Student: A histidine on a helix of the target, a DUF86 domain-containing protein, is flanked by two helices of this minibinder. Here are the sequences.

Target: MTSPRERRSAREYLADMREAVHAARSFTTGVTFDEFRKNREKQYAVTHALEVIGEAAKQVPASVRDEYPDIPWRDIIGMRDRLIHGYFSINIERLWNTVRDDLPGLEERLGKK

Starting binder: SIRSTTLRRWRRYAEAAENDPDQDNPAFRAAVAALFRAAAEEVERVPEDDPERVFAIYFRLQEELERLYRREQ

Here is the predicted structure of the unmutated complex.
Amino acid sequence: MTSPRERRSAREYLADMREAVHAARSFTTGVTFDEFRKNREKQYAVTHALEVIGEAAKQVPASVRDEYPDIPWRDIIGMRDRLIHGYFSINIERLWNTVRDDLPGLEERLGKK
Amino acid sequence: SIRSTTLRRWRRYAEAAENDPDQDNPAFRAAVAALFRAAAEEVERVPEDDPERVFAIYFRLQEELERLYRREQ
């Protein structure tokens, strides 16, 4: 059972996720993969946005996560661990595919923006 | 917020680096911790309504960390 206070906090974490998803997508708007692969600044910006998404997702209570069964919570939270481990080793293709293939659906499930 | 999440994470990373049981060079541990703390101080000065600046700070932090790790090897 989720208290009203816990639900208010969860809304803030969900909003943090939406903000970071939007930021990650904005860094690749109008950008080709070849351009992204050559742009270290954008690669790091997206990487950090994904870390923020994972950290915010970690703070969402399980009871609230159950209200979003179509969101792959374990995958989103686990993605952050790889970002920590790979400070200097970025899988650029996986990073790109995450933003282009996975984040649009996540943004939709979190609410329109 | 992106700002507050970043601050919390980087302060934790500084502490973890300073106390890293797998790194036996205390000067290196201190240098990594100092980089995270300096970056966190920069983020503290970022306005809540301008979170885009956090990403620029992150980029510079990563470049500094890469330089430090290459030198240690």

Tutor: That is the target's His48, which meets binder Thr6 and Trp10 from helix 1, and Phe55 and Tyr58 from helix 3. Every structure and every outcome here is a computed estimate, not a measurement. Each variant is compared with the parent, the best design so far.

Student: Does the binder hold the target more tightly with Pro51 to His and Phe55 to His?

Tutor: No, predicted binding is weaker. In helix 3, Pro51 only grazes target Glu19, while Phe55 nestles against target Ala23, Phe27, Ala45, His48 and Ala49. The variant cannot be placed reliably, so its contacts are unknown. A polar ring may suit that mostly nonpolar patch poorly, but the two mutations cannot be separated.

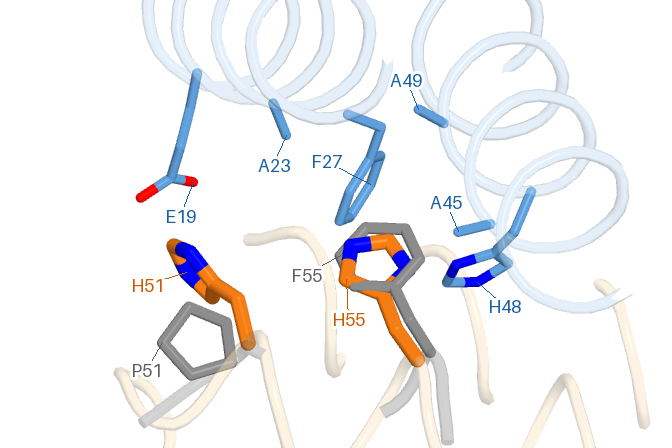
Phe55 to His and Pro51 to His near target Glu19, Phe27 and His48, with old side chains gray, new ones orange and target residues blue. Throughout, dashed lines are the polar contacts of just the one model drawn; the text goes by what most predictions agree on, which may be fewer bonds.

Student: Tell me what Ala16 to Glu does to affinity.

Tutor: It lowers predicted affinity and leaves the pose uncertain. This helix 1 alanine has no lasting contact with the target, so the contacts offer no explanation.

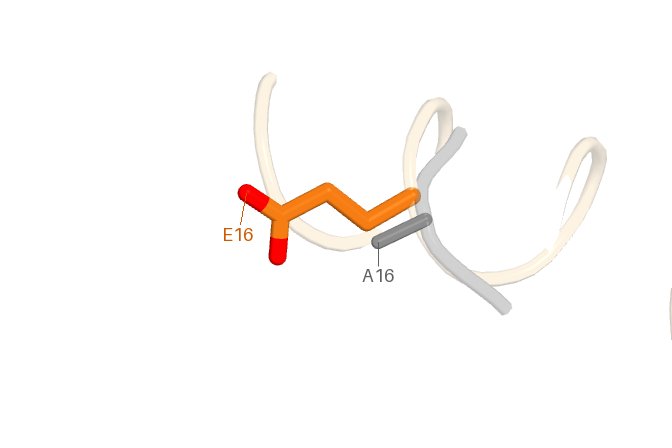
Ala16 to Glu, with no target residue close enough to draw.

Student: How does binding shift, if at all, with Phe55 to Tyr?

Tutor: It shifts downward in the prediction, with no dependable pose. Tyrosine adds only a hydroxyl, but the patch around target Phe27 may lack the room or a hydrogen-bonding partner for it.

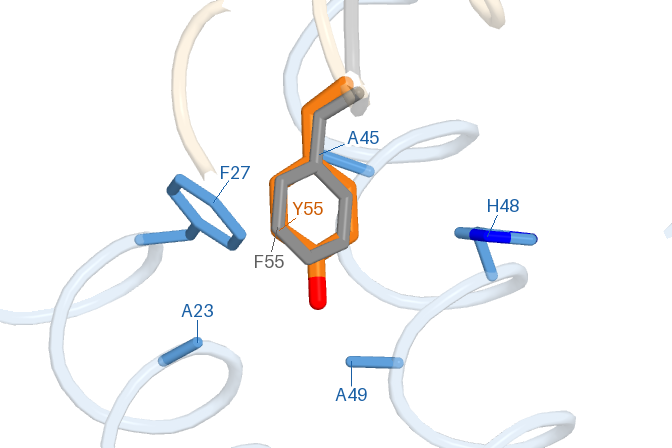
Phe55 to Tyr among target Ala23, Phe27, Ala45, His48 and Ala49.

Student: Is binding tighter with Ile2 to Asn and Leu65 to Val?

Tutor: No, it is predicted to weaken, and the placement is unclear. Ile2, in helix 1, rests on target Glu19 and Val52; Leu65, in helix 3, rests on target Phe88. Asparagine is polar and valine has less reach, so either could cost nonpolar contact.

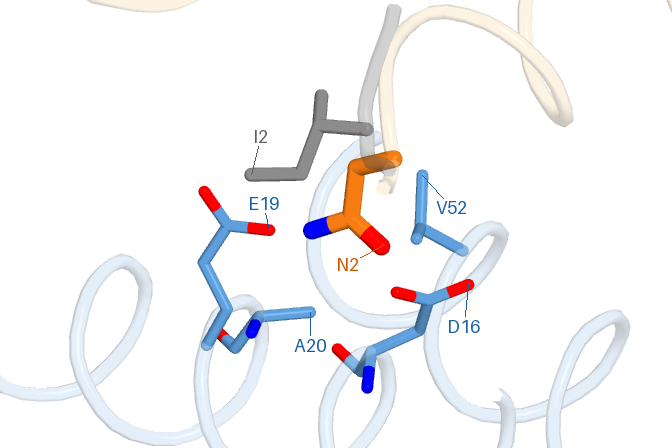
Ile2 to Asn, laid onto the parent's pose, near target Glu19 and Val52.

Student: What does Tyr58 to Phe do to affinity?

Tutor: It lowers the computed affinity, and no trustworthy pose emerges. Tyr58 lies against target Tyr44 and His48. Its hydroxyl seems to matter, though it shows no hydrogen bond to the target that would explain why.

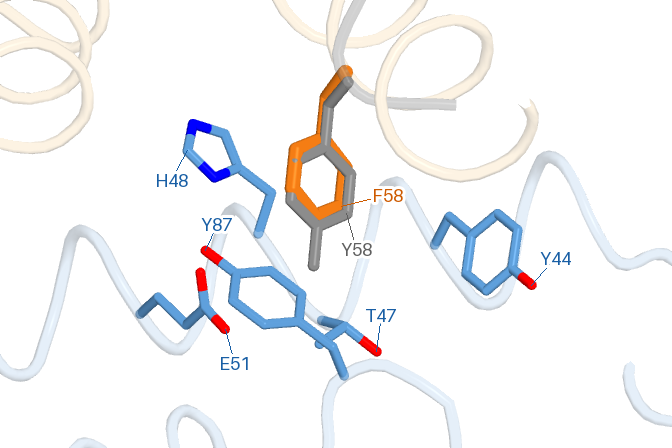
Tyr58 to Phe beside target Tyr44 and His48.

Student: Does binding shift with Ile2 to Thr and Arg12 to Ser?

Tutor: It is expected to shift downward, with the pose unresolved. Threonine offers target Val52 less hydrocarbon than isoleucine does, and serine removes a helix 1 charge that just brushes target Glu55. Either mutation could be responsible.

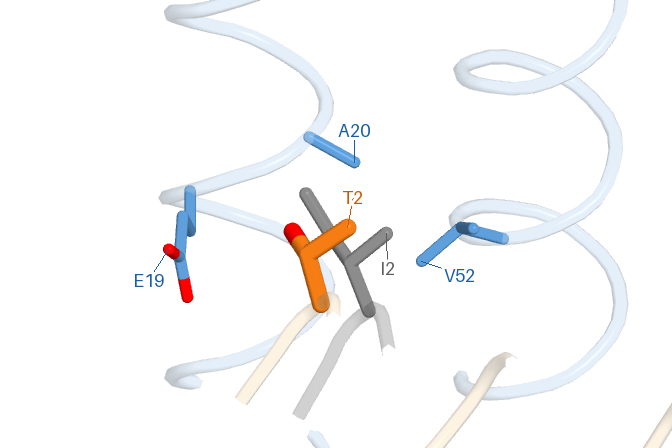
Ile2 to Thr near target Glu19, Ala20 and Val52.

Student: Does the Leu65 to Phe variant bind more tightly?

Tutor: No, modelled binding is weaker, and no firm pose is found. Leucine already meets Phe88 in a target loop, and a rigid ring may fit that space less well.

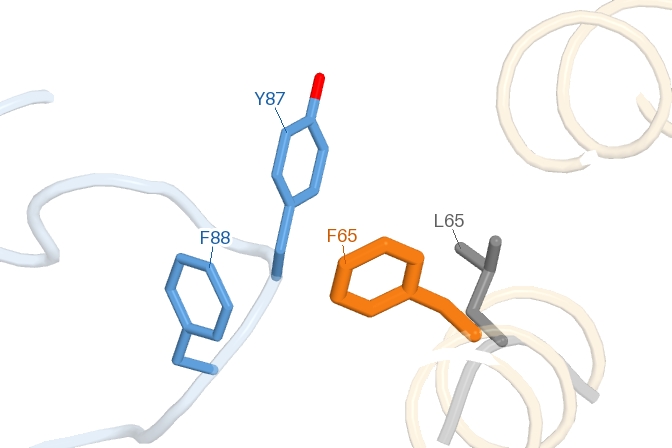
Leu65 to Phe beside target Tyr87 and Phe88.

Student: Tell me the effect of Pro51 to Arg on affinity.

Tutor: It lowers predicted affinity. Arginine might in principle pair with target Glu19, but there is no reliable pose to show that. Proline's slight contact does not explain the loss; perhaps its rigidity helps shape the start of helix 3.

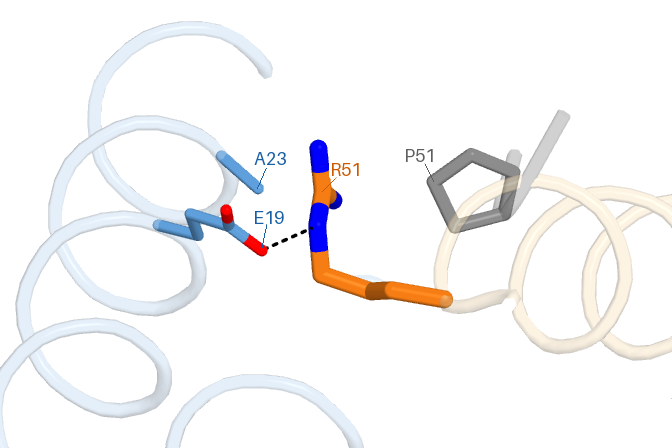
Pro51 to Arg near target Glu19 and Ala23.

Student: Which way, if any, does Phe59 to Lys move binding?

Tutor: Downward, by the prediction, with the placement in doubt. This helix 3 ring leans on target Arg40, Glu41 and Tyr44. Despite the charges there, a broad nonpolar face probably serves better than a flexible, charged chain.

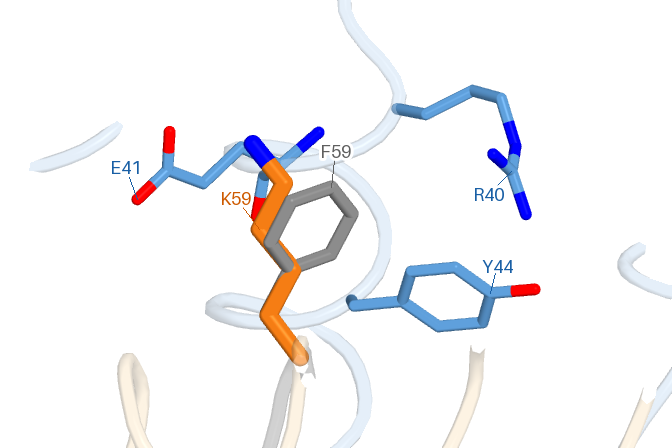
Phe59 to Lys, laid onto the parent's pose, near target Arg40, Glu41 and Tyr44.

Student: Do Phe59 to His and Gln62 to Trp tighten binding?

Tutor: No, computed binding is weaker, without a convincing pose. Both original residues touch target Tyr44 from helix 3. Histidine's polarity or tryptophan's bulk could be at fault. The starting design remains the parent.

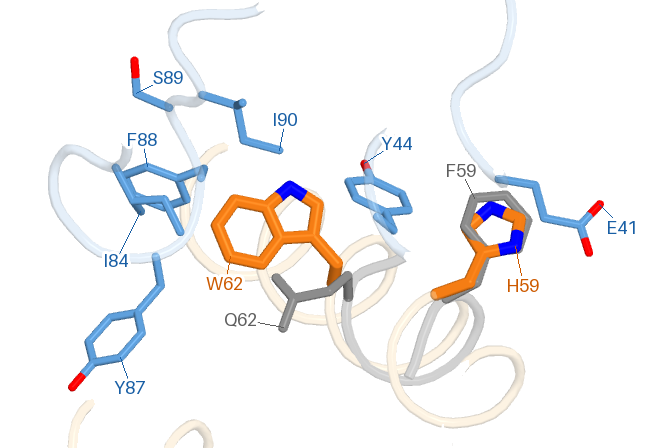
Gln62 to Trp and Phe59 to His near target Glu41, Tyr44, Tyr87 and Phe88.

Student: What does Thr5 to Val do to affinity?

Tutor: It raises predicted affinity greatly. In helix 1, threonine sits against target Val52 and Glu55; valine keeps those contacts and also reaches target Asp16. The shape is nearly the same, with a methyl replacing a hydroxyl, which probably avoids burying an unpaired polar group beside Val52. This variant becomes the parent.

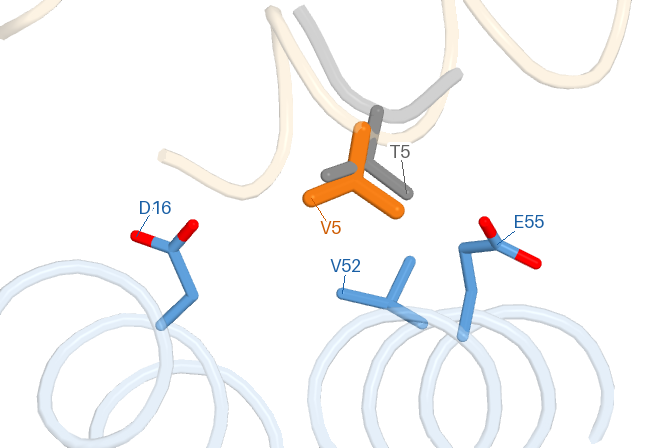
Thr5 to Val against target Asp16, Val52 and Glu55.

Student: How does binding shift with Gln62 to Met?

Tutor: It shifts upward in the model. Both side chains lie on target Tyr44, but flexible, nonpolar methionine plausibly suits the ring better than an amide does. Phe36, in the binder's helix 2, also gains contact with target Tyr87. Met62 joins Val5 in the parent.

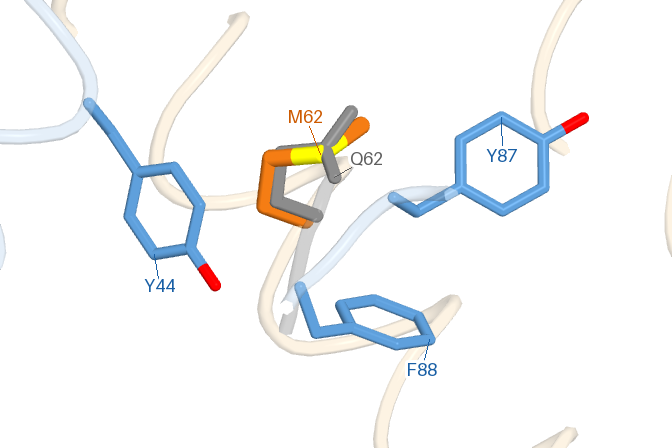
Gln62 to Met near target Tyr44, Tyr87 and Phe88.

Student: Does Met62 to Arg give tighter binding?

Tutor: No, predicted binding is weaker. Arginine still touches target Tyr44 and adds a hydrogen bond to the backbone of target Tyr87. That bond may not repay the cost of drawing a charge out of water into aromatic surroundings. Met62 stays.

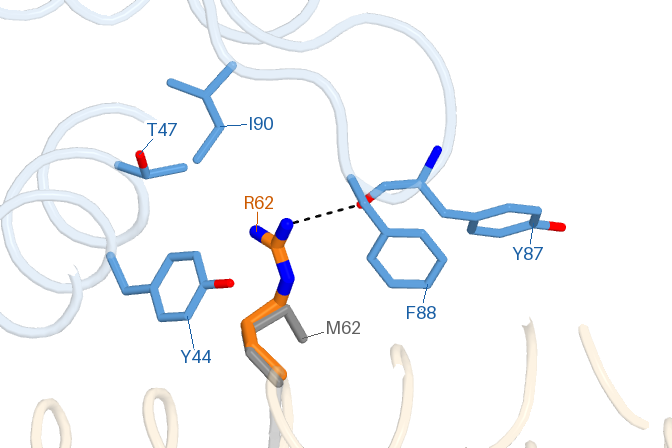
Met62 to Arg near target Tyr44, Tyr87 and Phe88.

Student: Tell me what Phe55 to Val and Glu66 to Val do to affinity.

Tutor: They lower predicted affinity sharply, leaving no credible pose. Valine is probably too small for the patch Phe55 covers. Glu66, in helix 3, touches target Phe88 and forms a salt bridge with target Arg40, which valine cannot make. Each mutation's share is unknown.

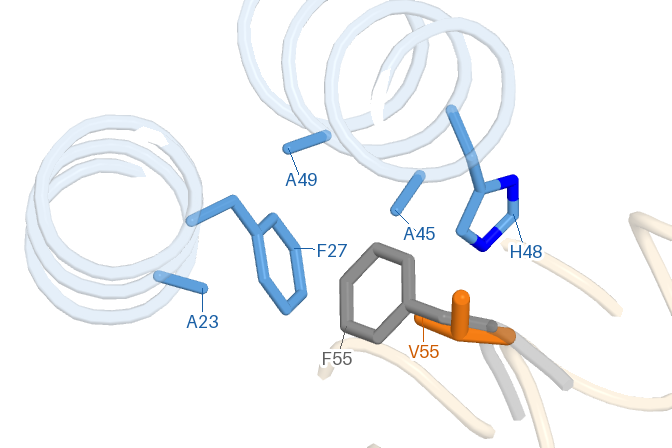
Phe55 to Val among target Ala23, Phe27, Ala45, His48 and Ala49.

Student: Is there any shift with Ile2 to Lys?

Tutor: There is a large predicted shift downward, and the pose becomes uncertain. In this parent, Ile2 fits against target Glu19, Ala20 and Val52, with a backbone hydrogen bond to Glu19. Together with the asparagine and threonine variants, this suggests a need for nonpolar bulk, even beside an acid.

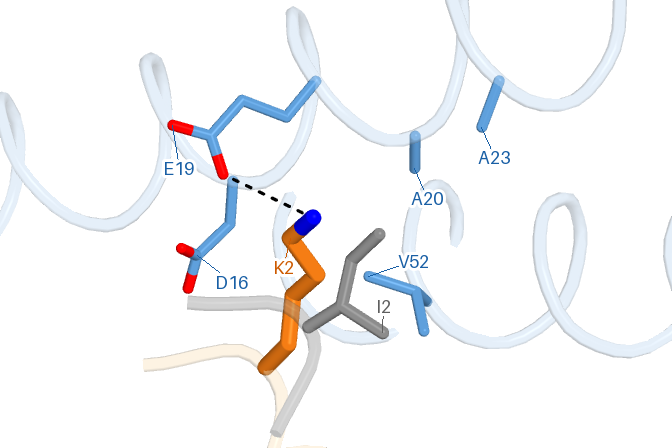
Ile2 to Lys near target Glu19, Ala20 and Val52.

Student: Is binding tighter with Arg9 to Ile and Arg12 to Gln?

Tutor: Yes, it is predicted to be tighter. Arg9, in helix 1, forms salt bridges with target Glu51 and Glu55 but sits near the like charge of target Lys58. Isoleucine gives up those bridges and lies against Glu51, Val52 and Glu55. Gln12, like the arginine before it, only skims Glu55. Binder Arg8 gains a hydrogen bond to target Tyr13 and packing against target Glu55. Better nonpolar contact and less repulsion may explain the gain, though neither mutation is tried alone. Both are kept.

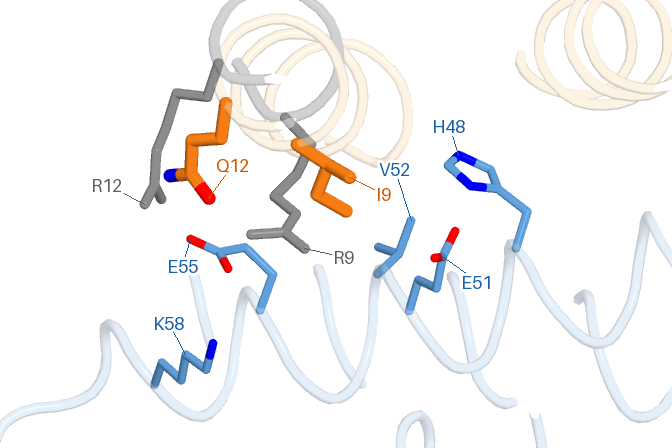
Arg9 to Ile and Arg12 to Gln near target Glu51, Val52, Glu55 and Lys58.

Student: Which design comes out best overall?

Tutor: That last variant, carrying Thr5 to Val, Arg9 to Ile, Arg12 to Gln and Gln62 to Met. It is predicted to bind far better than the starting design, with a confidently modelled interface.

Final binder: SIRSVTLRIWRQYAEAAENDPDQDNPAFRAAVAALFRAAAEEVERVPEDDPERVFAIYFRLMEELERLYRREQ

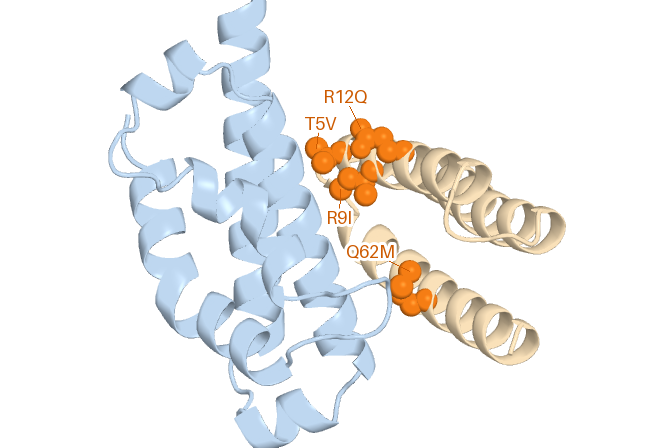
The final complex, with the target pale blue, the binder pale orange and the side chains that differ from the start as orange spheres.

Student: So what does this target want from a binder?

Tutor: The predictions favor aliphatic side chains around target Val52: binder Ile2, Val5 and, on paired evidence, Ile9. On helix 3 they favor Phe55 in the patch by target Phe27, with Tyr58, Phe59 and Met62 along target Tyr44, and Leu65 against target Phe88. The best design also keeps polar links from binder Thr6 to target His48, binder Arg8 to target Glu55, binder Tyr13 to target Glu51, and binder Glu66 to target Arg40, though none is tested alone.

The predictions argue against polar or charged replacements at binder positions 2, 55 and 59, arginine at 51 or 62, glutamate at 16, phenylalanine at 65, and removing the Tyr58 hydroxyl. Even beside the target's acids, they tend to favor a well-fitting nonpolar side chain over an added charge.